# Review of a nanobody design against a winged helix-turn-helix transcriptional regulator

The target is a winged helix-turn-helix transcriptional regulator from the Terrabacteria group.

Target sequence: MVVEQFKALGDPVRWAIVRELQGGTRCACVLADVAQVSPTLLSHHLKVLREAGLITGVKRGRWIDYSLDTASSATLRTTLDTRVPVGR

Starting nanobody (124 residues, numbered sequentially along the chain): EVQLVESGGGLVRAGGSLRLSCAASLRTSDLTVNVMGWFRQDPGKEREFVAAIFLKYGITSYPDSVKGRFTISKDNARNAVYLQMNNLKPEDTAVYYCAVVVRSRGALDGLLYWGQGTQVTVSS

Backbone model:
Amino acid sequence: MVVEQFKALGDPVRWAIVRELQGGTRCACVLADVAQVSPTLLSHHLKVLREAGLITGVKRGRWIDYSLDTASSATLRTTLDTRVPVGR
Amino acid sequence: EVQLVESGGGLVRAGGSLRLSCAASLRTSDLTVNVMGWFRQDPGKEREFVAAIFLKYGITSYPDSVKGRFTISKDNARNAVYLQMNNLKPEDTAVYYCAVVVRSRGALDGLLYWGQGTQVTVSS
């Protein structure tokens, strides 16, 4: 699990996807825009992230909404979990 | 491909410190190290995550068990990382493995490489 997460996050595109999801649930269209990849390549990255236990997808009509997987151990994600911004 | 050189393990009393290092040698210039990190393992158990640094962004990750005590850092001049381990406890005793994910230009996914491991023993 953690080894698979380490490998999955060793990719800049998958890293960008996970960082976007720290801000909340996103549809595939938003993730494609953030990652700047083709729909086919995005599907591959999302599969890798899902199989590593880093994200979940829930179907909403014709859309799939993706979120960080908080139900599984995500030790590698602890630094990725953005604290409330210290914007002051 | 990739060659990893680990060093810095040993025996230390509880409360003491050790610094591990790992250097990755890349055989060709089209290889990129995306993430380096450390795992540790007791005999008969799965490898436990200890620390990672994502080299492109310089972001670090630690489990709660070592957070505040261990610090991973990179050497910007090389593909090398250090793990500074402070306030060591007997439960930190393990074989520590360096891990790297390396991707060739144009490759869809990276490959994971492991070091040979270095023993860390913390006596009470």

Structures and outcomes alike are computed: each substitution is judged by how a structure prediction model rates the resulting interface, and nothing here has been measured.

## CDR1 and CDR2 around Phe6 and Trp15

The first mutant changes Val33 to Ile in CDR1 and Ile59 to Ser in CDR2. Predicted binding is about the same, so the starting design remains the reference. Residue 33 has no steady contact with the target in either version. Ile59 packs on the target's Trp15 and Thr79, while Ser59 keeps only Trp15. The smaller side chain probably reaches less of the surface, yet the prediction hardly registers the loss.

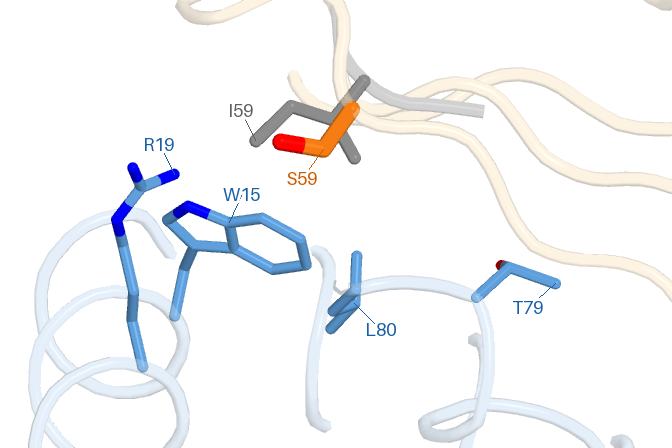
Ile59 to Ser, with the old side chain gray, the new one orange, and the target's Trp15, Arg19, Thr79 and Leu80 blue. Only one of the repeated predictions is pictured each time, with dashes for its possible hydrogen bonds; the text counts only contacts that most of the models share.

The next mutant combines Gly37 to Arg in CDR1 with Leu112 to Met in CDR3. It is predicted to bind far worse, and the reference stays. Before the change, Gly37 only grazes the target's Phe6, and Leu112 packs against that same ring. Afterwards the model cannot place the binder reliably, so there are no new contacts to compare. A large, charged Arg replacing a residue with no side chain may be hard to fit beside Phe6, but the pair is not separated.

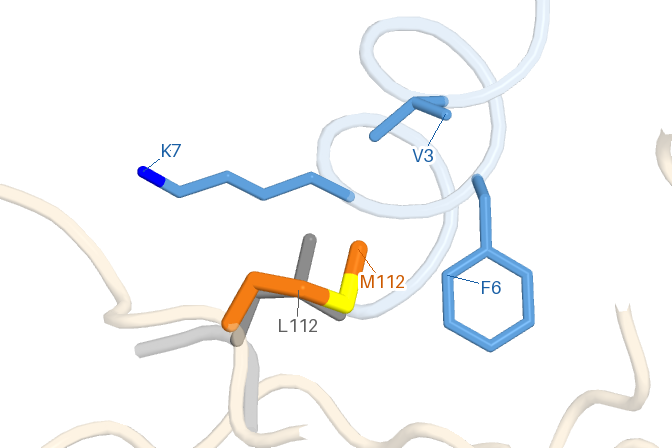
Leu112 to Met near the target's Val3, Phe6 and Lys7, with the mutant laid onto the earlier design's pose.

Then Val35 in CDR1 becomes Leu and Tyr57 in CDR2 becomes Pro. This mutant comes out ahead in the prediction and becomes the new reference. Val35 packs on the target's Phe6 and Gly10; Leu35 keeps both and adds Leu9, plausibly because a longer hydrophobic side chain covers more of this greasy patch. Pro57 gives up Tyr57's packing on Trp15 and merely brushes Trp15 and Arg19. Around them, the binder's Lys56 gains a backbone hydrogen bond to Trp15 and its Arg103 a salt bridge with Asp11, while Asn34 loses its hydrogen bond to the backbone of Gly10. The gain belongs to the pair.

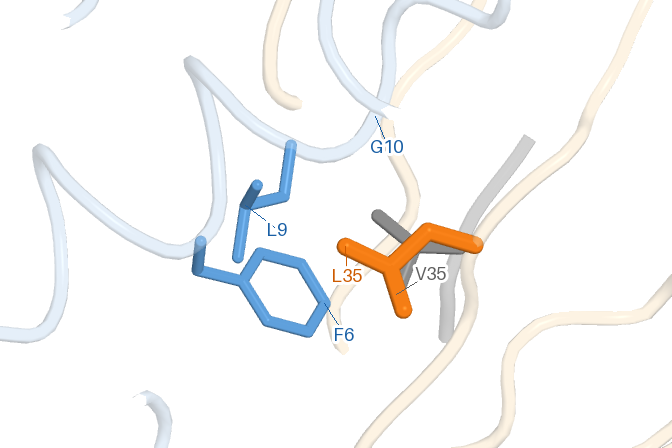
Val35 to Leu beside the target's Phe6, Leu9 and Gly10.

Three substitutions follow on that design: Asn34 to Tyr and Met36 to Thr in CDR1, and Phe54 to Ile in CDR2. The modelled interface deteriorates badly, and the reference is kept. In the reference, Phe54 packs on the target's Leu9, Trp15, Leu76 and Leu80, whereas Asn34 and Met36 touch the target only lightly. The mutant has no dependable pose. Losing an aromatic ring from a hydrophobic contact may contribute, though the bulkier Tyr34 and the polar Thr36 are equally open to suspicion.

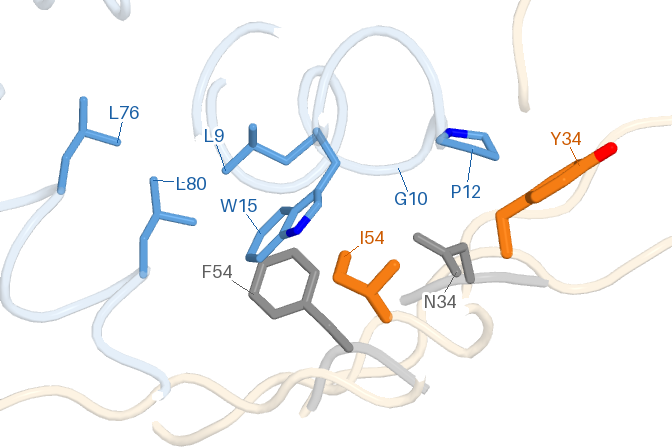
Phe54 to Ile and Asn34 to Tyr, with the target's Leu9, Gly10, Pro12, Trp15, Leu76 and Leu80.

## CDR2 and CDR3 between Trp15 and His44

Here Ile59 in CDR2 changes to Val and Asp109 in CDR3 to Ser. The mutant is predicted to bind worse, and the reference stands. Ile59 had packed on the target's Trp15; Val59 makes no steady contact. Asp109 had formed a salt bridge with Arg14 and a hydrogen bond to His44, and Ser109 retains neither. Since Ser carries no charge, it cannot replace that salt bridge, which is a likely part of the cost. Leu108 also loses its packing on His44.

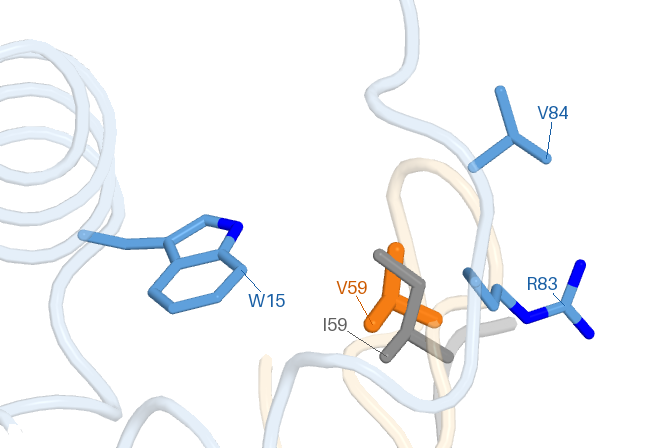
Ile59 to Val near the target's Trp15, Arg83 and Val84.

Two neighbours in CDR3 are altered next: Val101 to Ala and Leu108 to Ile. The computed result is about level with the reference, which is not replaced. Ala101 still packs on the target's Phe6 but trades Gly10 for Lys7. Ile108 keeps His44, adds Leu41 and His45, and makes a backbone hydrogen bond to Arg14. Asp109 loses its salt bridge with Arg14 but gains a backbone hydrogen bond to it. These exchanges may roughly cancel.

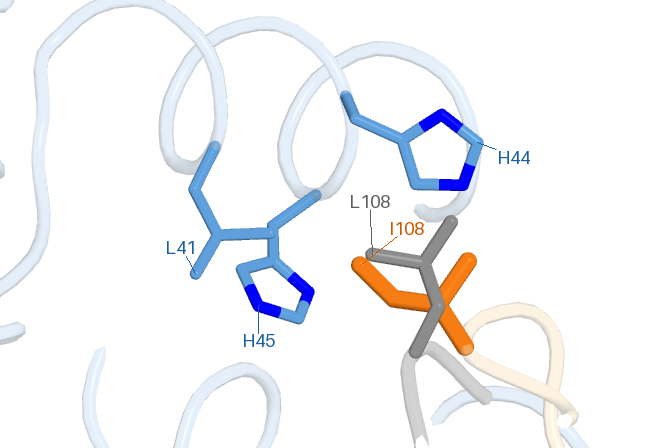
Leu108 to Ile beside the target's Leu41, His44 and His45.

Within CDR2, Ala52 is now changed to Ile and Ser61 to Asp. Predicted binding is weaker, and the reference is retained. The direct contacts do not explain this: Ile52 keeps Ala52's packing on the target's Phe6 and adds Met1, while Asp61 preserves both the hydrogen bond to Thr79 and the packing there. The framework does shift, with the binder's Phe49 swapping the target's Val2 and Leu76 for Met1, but whether that causes the drop is unclear.

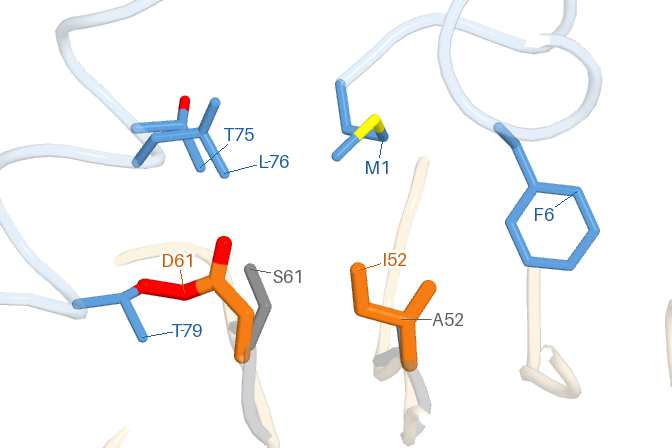
Ser61 to Asp and Ala52 to Ile, with the target's Met1, Phe6, Thr75, Leu76 and Thr79.

## CDR2 over Trp15 and Arg19

Another CDR2 pair changes Lys56 to Ala and Ile59 to Phe. This is computed to be favorable, and the mutant becomes the reference. Lys56 loses its backbone hydrogen bond to the target's Trp15, leaving Ala56 in light contact. Phe59 packs on both Trp15 and Arg19, where Ile59 had reached only Trp15. The larger aromatic surface probably helps. Removing a positive charge near Arg19 could help too, but the two effects cannot be told apart.

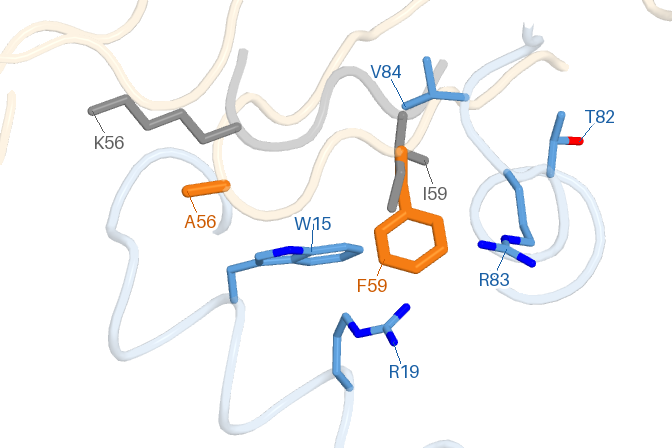
Ile59 to Phe and Lys56 to Ala, with the target's Trp15, Arg19, Thr82, Arg83 and Val84.

The same loop then receives Phe54 to Tyr and Phe59 to Asn. The mutant falls behind in the prediction, so the reference is unchanged. Tyr54 holds on to the target's Trp15 but loses Leu9. Asn59 also stays on Trp15 and gives up Arg19, gaining a hydrogen bond to the backbone of Thr79. That new bond does not appear to make up for the hydrophobic contact lost, although the share of each substitution is unknown.

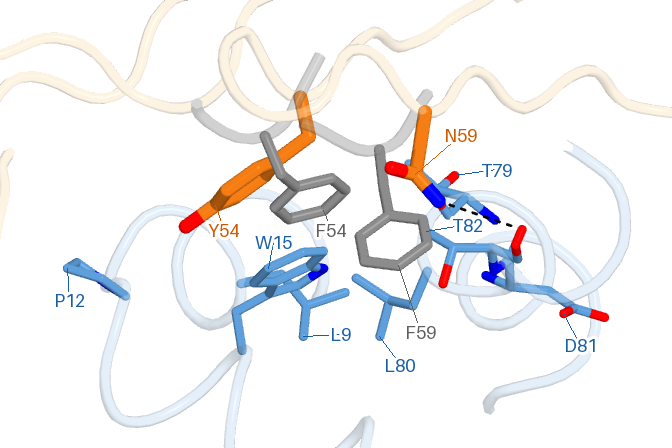
Phe59 to Asn and Phe54 to Tyr, with the target's Leu9, Pro12, Trp15, Thr79, Leu80, Asp81 and Thr82.

## CDR1, CDR2 and CDR3 from Phe6 to His44

Gly37 in CDR1 becomes Asn and Leu108 in CDR3 becomes Gln. Predicted binding is far weaker, and the reference is kept. Gly37 had only light contact with the target's Phe6, and Leu108 had packed on His44. No trustworthy pose emerges for the mutant, so the contacts cannot show which change matters more. Both put a polar side chain where there was none, which may suit this surface poorly.

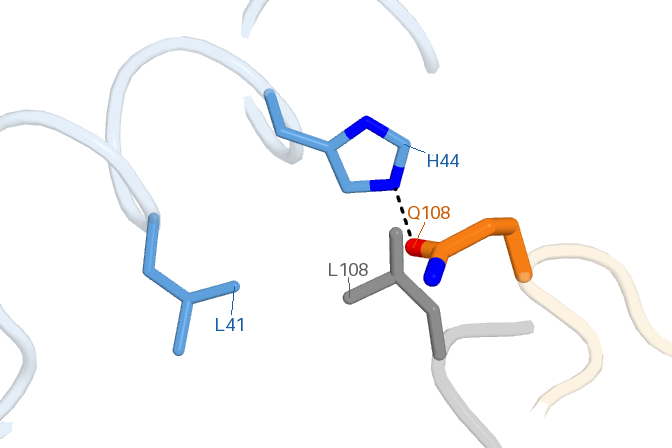
Leu108 to Gln near the target's Leu41 and His44.

A triple mutant carries Met36 to Val in CDR1, Phe59 to Asp in CDR2 and Val102 to Ala in CDR3. The modelled interface improves, and this design is carried forward as the reference. Val36 brushes the target's Phe6 just as Met36 did, and residue 102 has no steady contact before or after. Asp59 still packs on Trp15, now with a hydrogen bond to it, and replaces Phe59's packing on Arg19 with a salt bridge. Opposite charges make Asp59 the likeliest contributor, though it was not tested alone. The salt bridge between the binder's Arg103 and the target's Asp11 is lost.

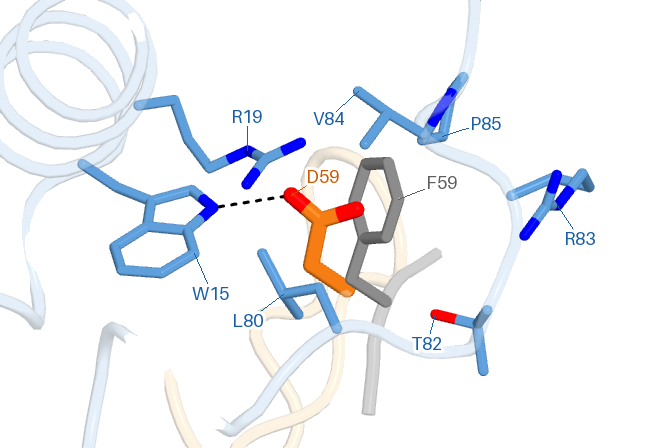
Phe59 to Asp, with the target's Trp15, Arg19, Leu80, Thr82, Arg83, Val84 and Pro85.

On this background come Val36 to Trp, Phe54 to His and Leu108 to Asn, one in each CDR. The mutant is predicted to bind worse, and the reference remains. Trp36 touches the target's Phe6 as lightly as Val36 did, and His54 keeps packing on Leu9 and Trp15. The visible loss is at residue 108, where Leu packs on His44 but Asn only skims Asp11. A shorter, polar side chain probably makes a poorer hydrophobic contact, but the other two changes may also weigh in.

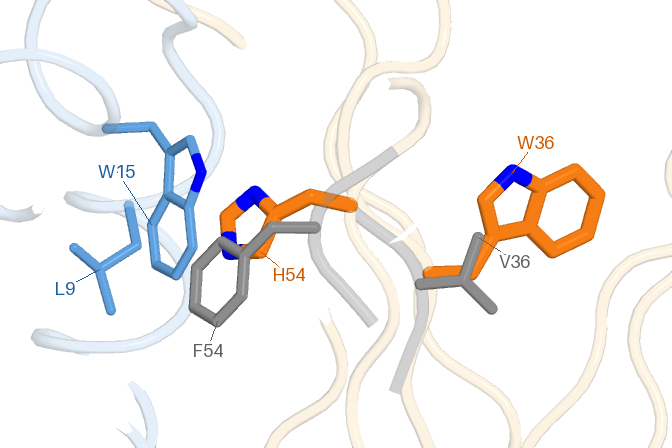
Phe54 to His and Val36 to Trp, with the target's Leu9 and Trp15.

Asp59 in CDR2 is next changed to Asn, together with Leu108 to Ile in CDR3. Computed binding drops sharply, and the reference holds its place. Ile108 packs on the target's His44 just as Leu108 did. Asn59 still packs on Trp15 but loses both the hydrogen bond there and the salt bridge with Arg19. The two side chains are similar in size, so the missing negative charge is the more likely reason, without being proven.

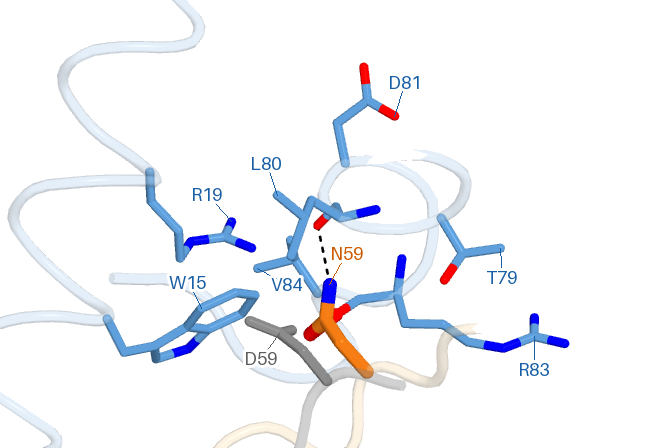
Asp59 to Asn, with the target's Trp15, Arg19, Thr79, Leu80, Asp81, Arg83 and Val84.

## CDR1 at Gly10 and CDR2 at its rim

The following mutant takes Asn34 in CDR1 to Leu and Gly58 in CDR2 to Leu. It is predicted to bind about as well as the reference, which stays in place. Asn34 had hydrogen-bonded to the backbone of the target's Gly10 and packed on Pro12; Leu34 simply packs on Gly10. Residue 58 has no steady contact either way. Asp59 loses its polar contacts with Trp15 and Arg19, while Ala52 gains packing on Phe6 and Arg103 a salt bridge with Asp11. Gains and losses may offset one another.

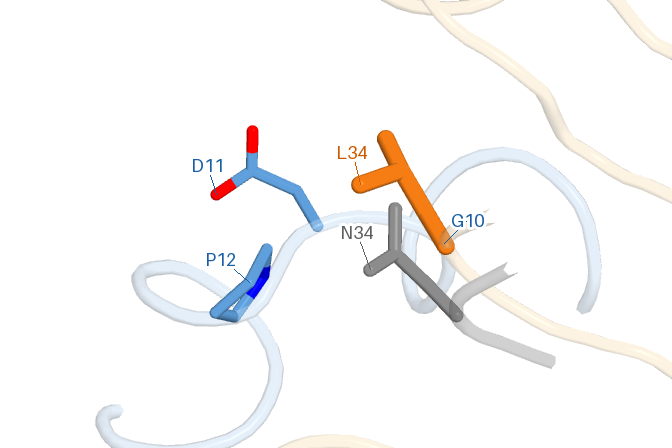
Asn34 to Leu near the target's Gly10, Asp11 and Pro12.

In CDR2, Phe54 is replaced by Val and Ser61 by Arg. This pair is computed to be unfavorable, and the reference is not displaced. Val54 keeps the target's Trp15 but loses Leu9, as might be expected of a smaller side chain. Arg61 gives up Ser61's packing on Thr79, instead packing on Trp15, Leu76 and Leu80 and hydrogen-bonding to the backbone of Leu76. More contacts at residue 61 thus do not rescue the pair.

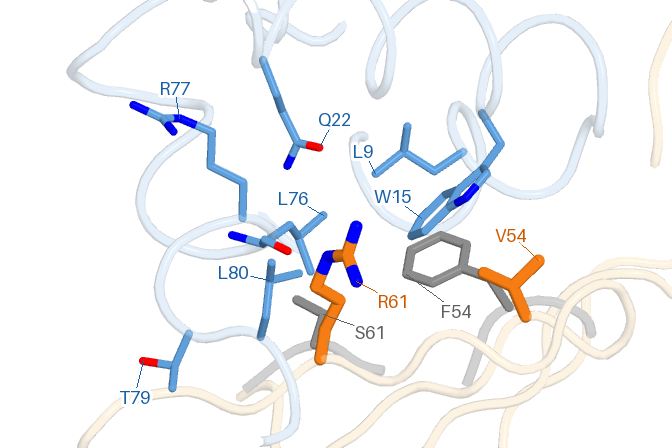
Ser61 to Arg and Phe54 to Val, with the target's Leu9, Trp15, Gln22, Leu76, Arg77, Thr79 and Leu80.

## CDR1 and CDR3 over Phe6, with the CDR2 aromatic

Leu35 in CDR1 now becomes Asn, and Gly110 in CDR3 becomes Thr. The mutant lands far behind in the prediction, leaving the reference as it was. Leu35 packs on the target's Phe6, Leu9 and Gly10; Asn35 keeps only Phe6, adding a hydrogen bond to its backbone. Thr110 gains a hydrogen bond to the backbone of Lys7, but Asp109 loses its links to Arg14 and His44. A polar side chain in a mostly hydrophobic patch is one plausible cause.

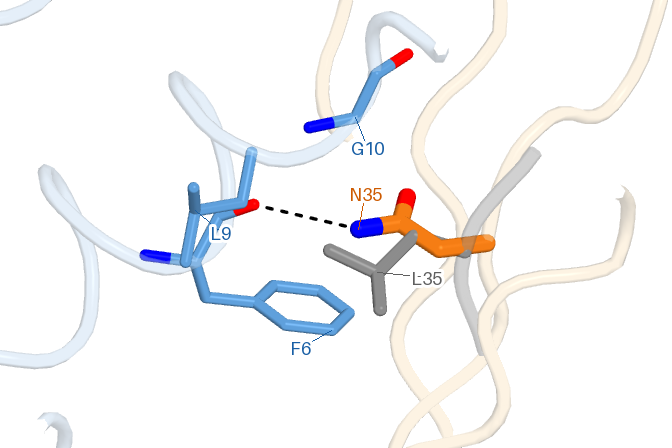
Leu35 to Asn beside the target's Phe6, Leu9 and Gly10.

Phe54 in CDR2 changes to Met, alongside Ala99 to Trp in CDR3. The modelled interface is far worse, and the reference carries on. Phe54 had packed on the target's Leu9 and Trp15, and Ala99 on Phe6. With no reliable placement for the mutant, the contacts cannot assign blame. The jump from Ala to Trp is large and may crowd the space at Phe6.

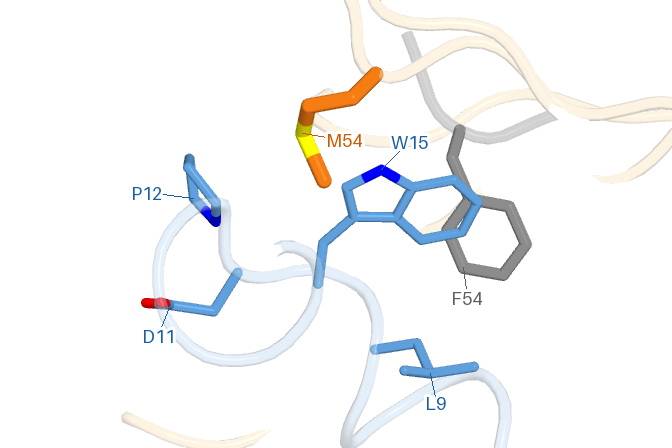
Phe54 to Met, with the target's Leu9, Asp11, Pro12 and Trp15.

Three substitutions come together next: Leu35 to Trp in CDR1, with Leu108 to Phe and Asp109 to Ser in CDR3. Expected binding is far weaker, and the reference survives. It has Leu35 on the target's Phe6, Leu9 and Gly10, Leu108 on His44, and Asp109 paired with Arg14 and hydrogen-bonded to His44. The model finds no settled arrangement for the mutant. Two bulkier aromatics and a lost charge are all possible causes.

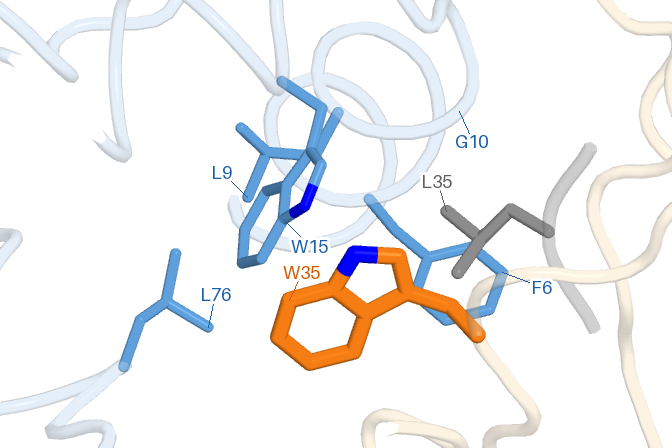
Leu35 to Trp, with the target's Phe6, Leu9, Gly10, Trp15 and Leu76.

Lastly, Gly58 in CDR2 becomes Thr and Ala99 in CDR3 becomes Leu. The mutant is predicted to bind far worse, so the reference does not change. Leu99 still packs on the target's Phe6, as Ala99 did, and Thr58 adds only a light touch on Arg19. The losses lie elsewhere: Asp59 no longer hydrogen-bonds to Trp15, and Asp109 loses Arg14 and His44. The bulkier Leu99 may push the binder out of position, though Thr58 could share the blame.

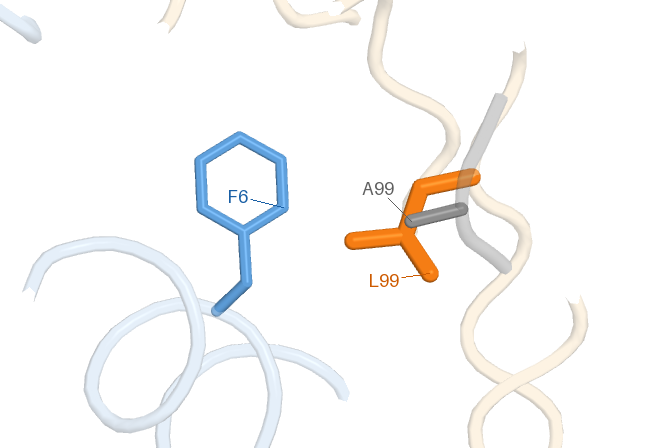
Ala99 to Leu against the target's Phe6.

## The assembled interface

The best design is therefore the triple mutant with Val36, Asp59 and Ala102, which also carries Leu35, Ala56 and Pro57 from earlier rounds. It is predicted to bind far better than the starting nanobody, with moderate confidence in the modelled interface.

Final design: EVQLVESGGGLVRAGGSLRLSCAASLRTSDLTVNLVGWFRQDPGKEREFVAAIFLAPGDTSYPDSVKGRFTISKDNARNAVYLQMNNLKPEDTAVYYCAVVARSRGALDGLLYWGQGTQVTVSS

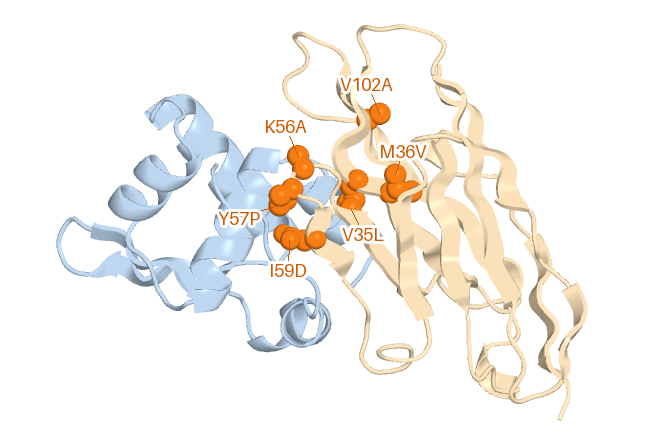
The whole final complex, with the target pale blue, the binder pale orange, and the side chains that differ from the start shown as orange spheres.

## What this target wants from a binder

The predictions favor a hydrophobic core flanked by well-placed negative charges. At the target's Phe6, Leu9 and Gly10, binder residue 35 does best as Leu: the change from Val came with a gain, while Asn and Trp both came with large losses. Residue 54 is best left as Phe, over Leu9 and Trp15; Ile, Tyr, His, Val and Met all appeared in weaker mutants, though never alone.

Residue 59 faces Trp15 and Arg19, and Asp is the favored choice there. Phe was a useful step on the way, but Asn fell behind both. Asp109, facing Arg14 and His44, is also worth keeping, since both mutants with Ser there lost ground. Leu108 suits His44; Ile gave mixed results, and Gln, Asn and Phe all came with losses.

Small residues seem to matter where the binder sits close to Phe6. Ala99 and Gly37 are best kept, as larger replacements accompanied large losses. Asn34 is less strict: Leu was tolerated, whereas Tyr was part of a failed triple. Extra contacts at residues 52 and 61 did not bring better predictions. Most of these lessons come from substitutions made together, so single changes at 54, 59, 99 and 109 would be the most informative next tests.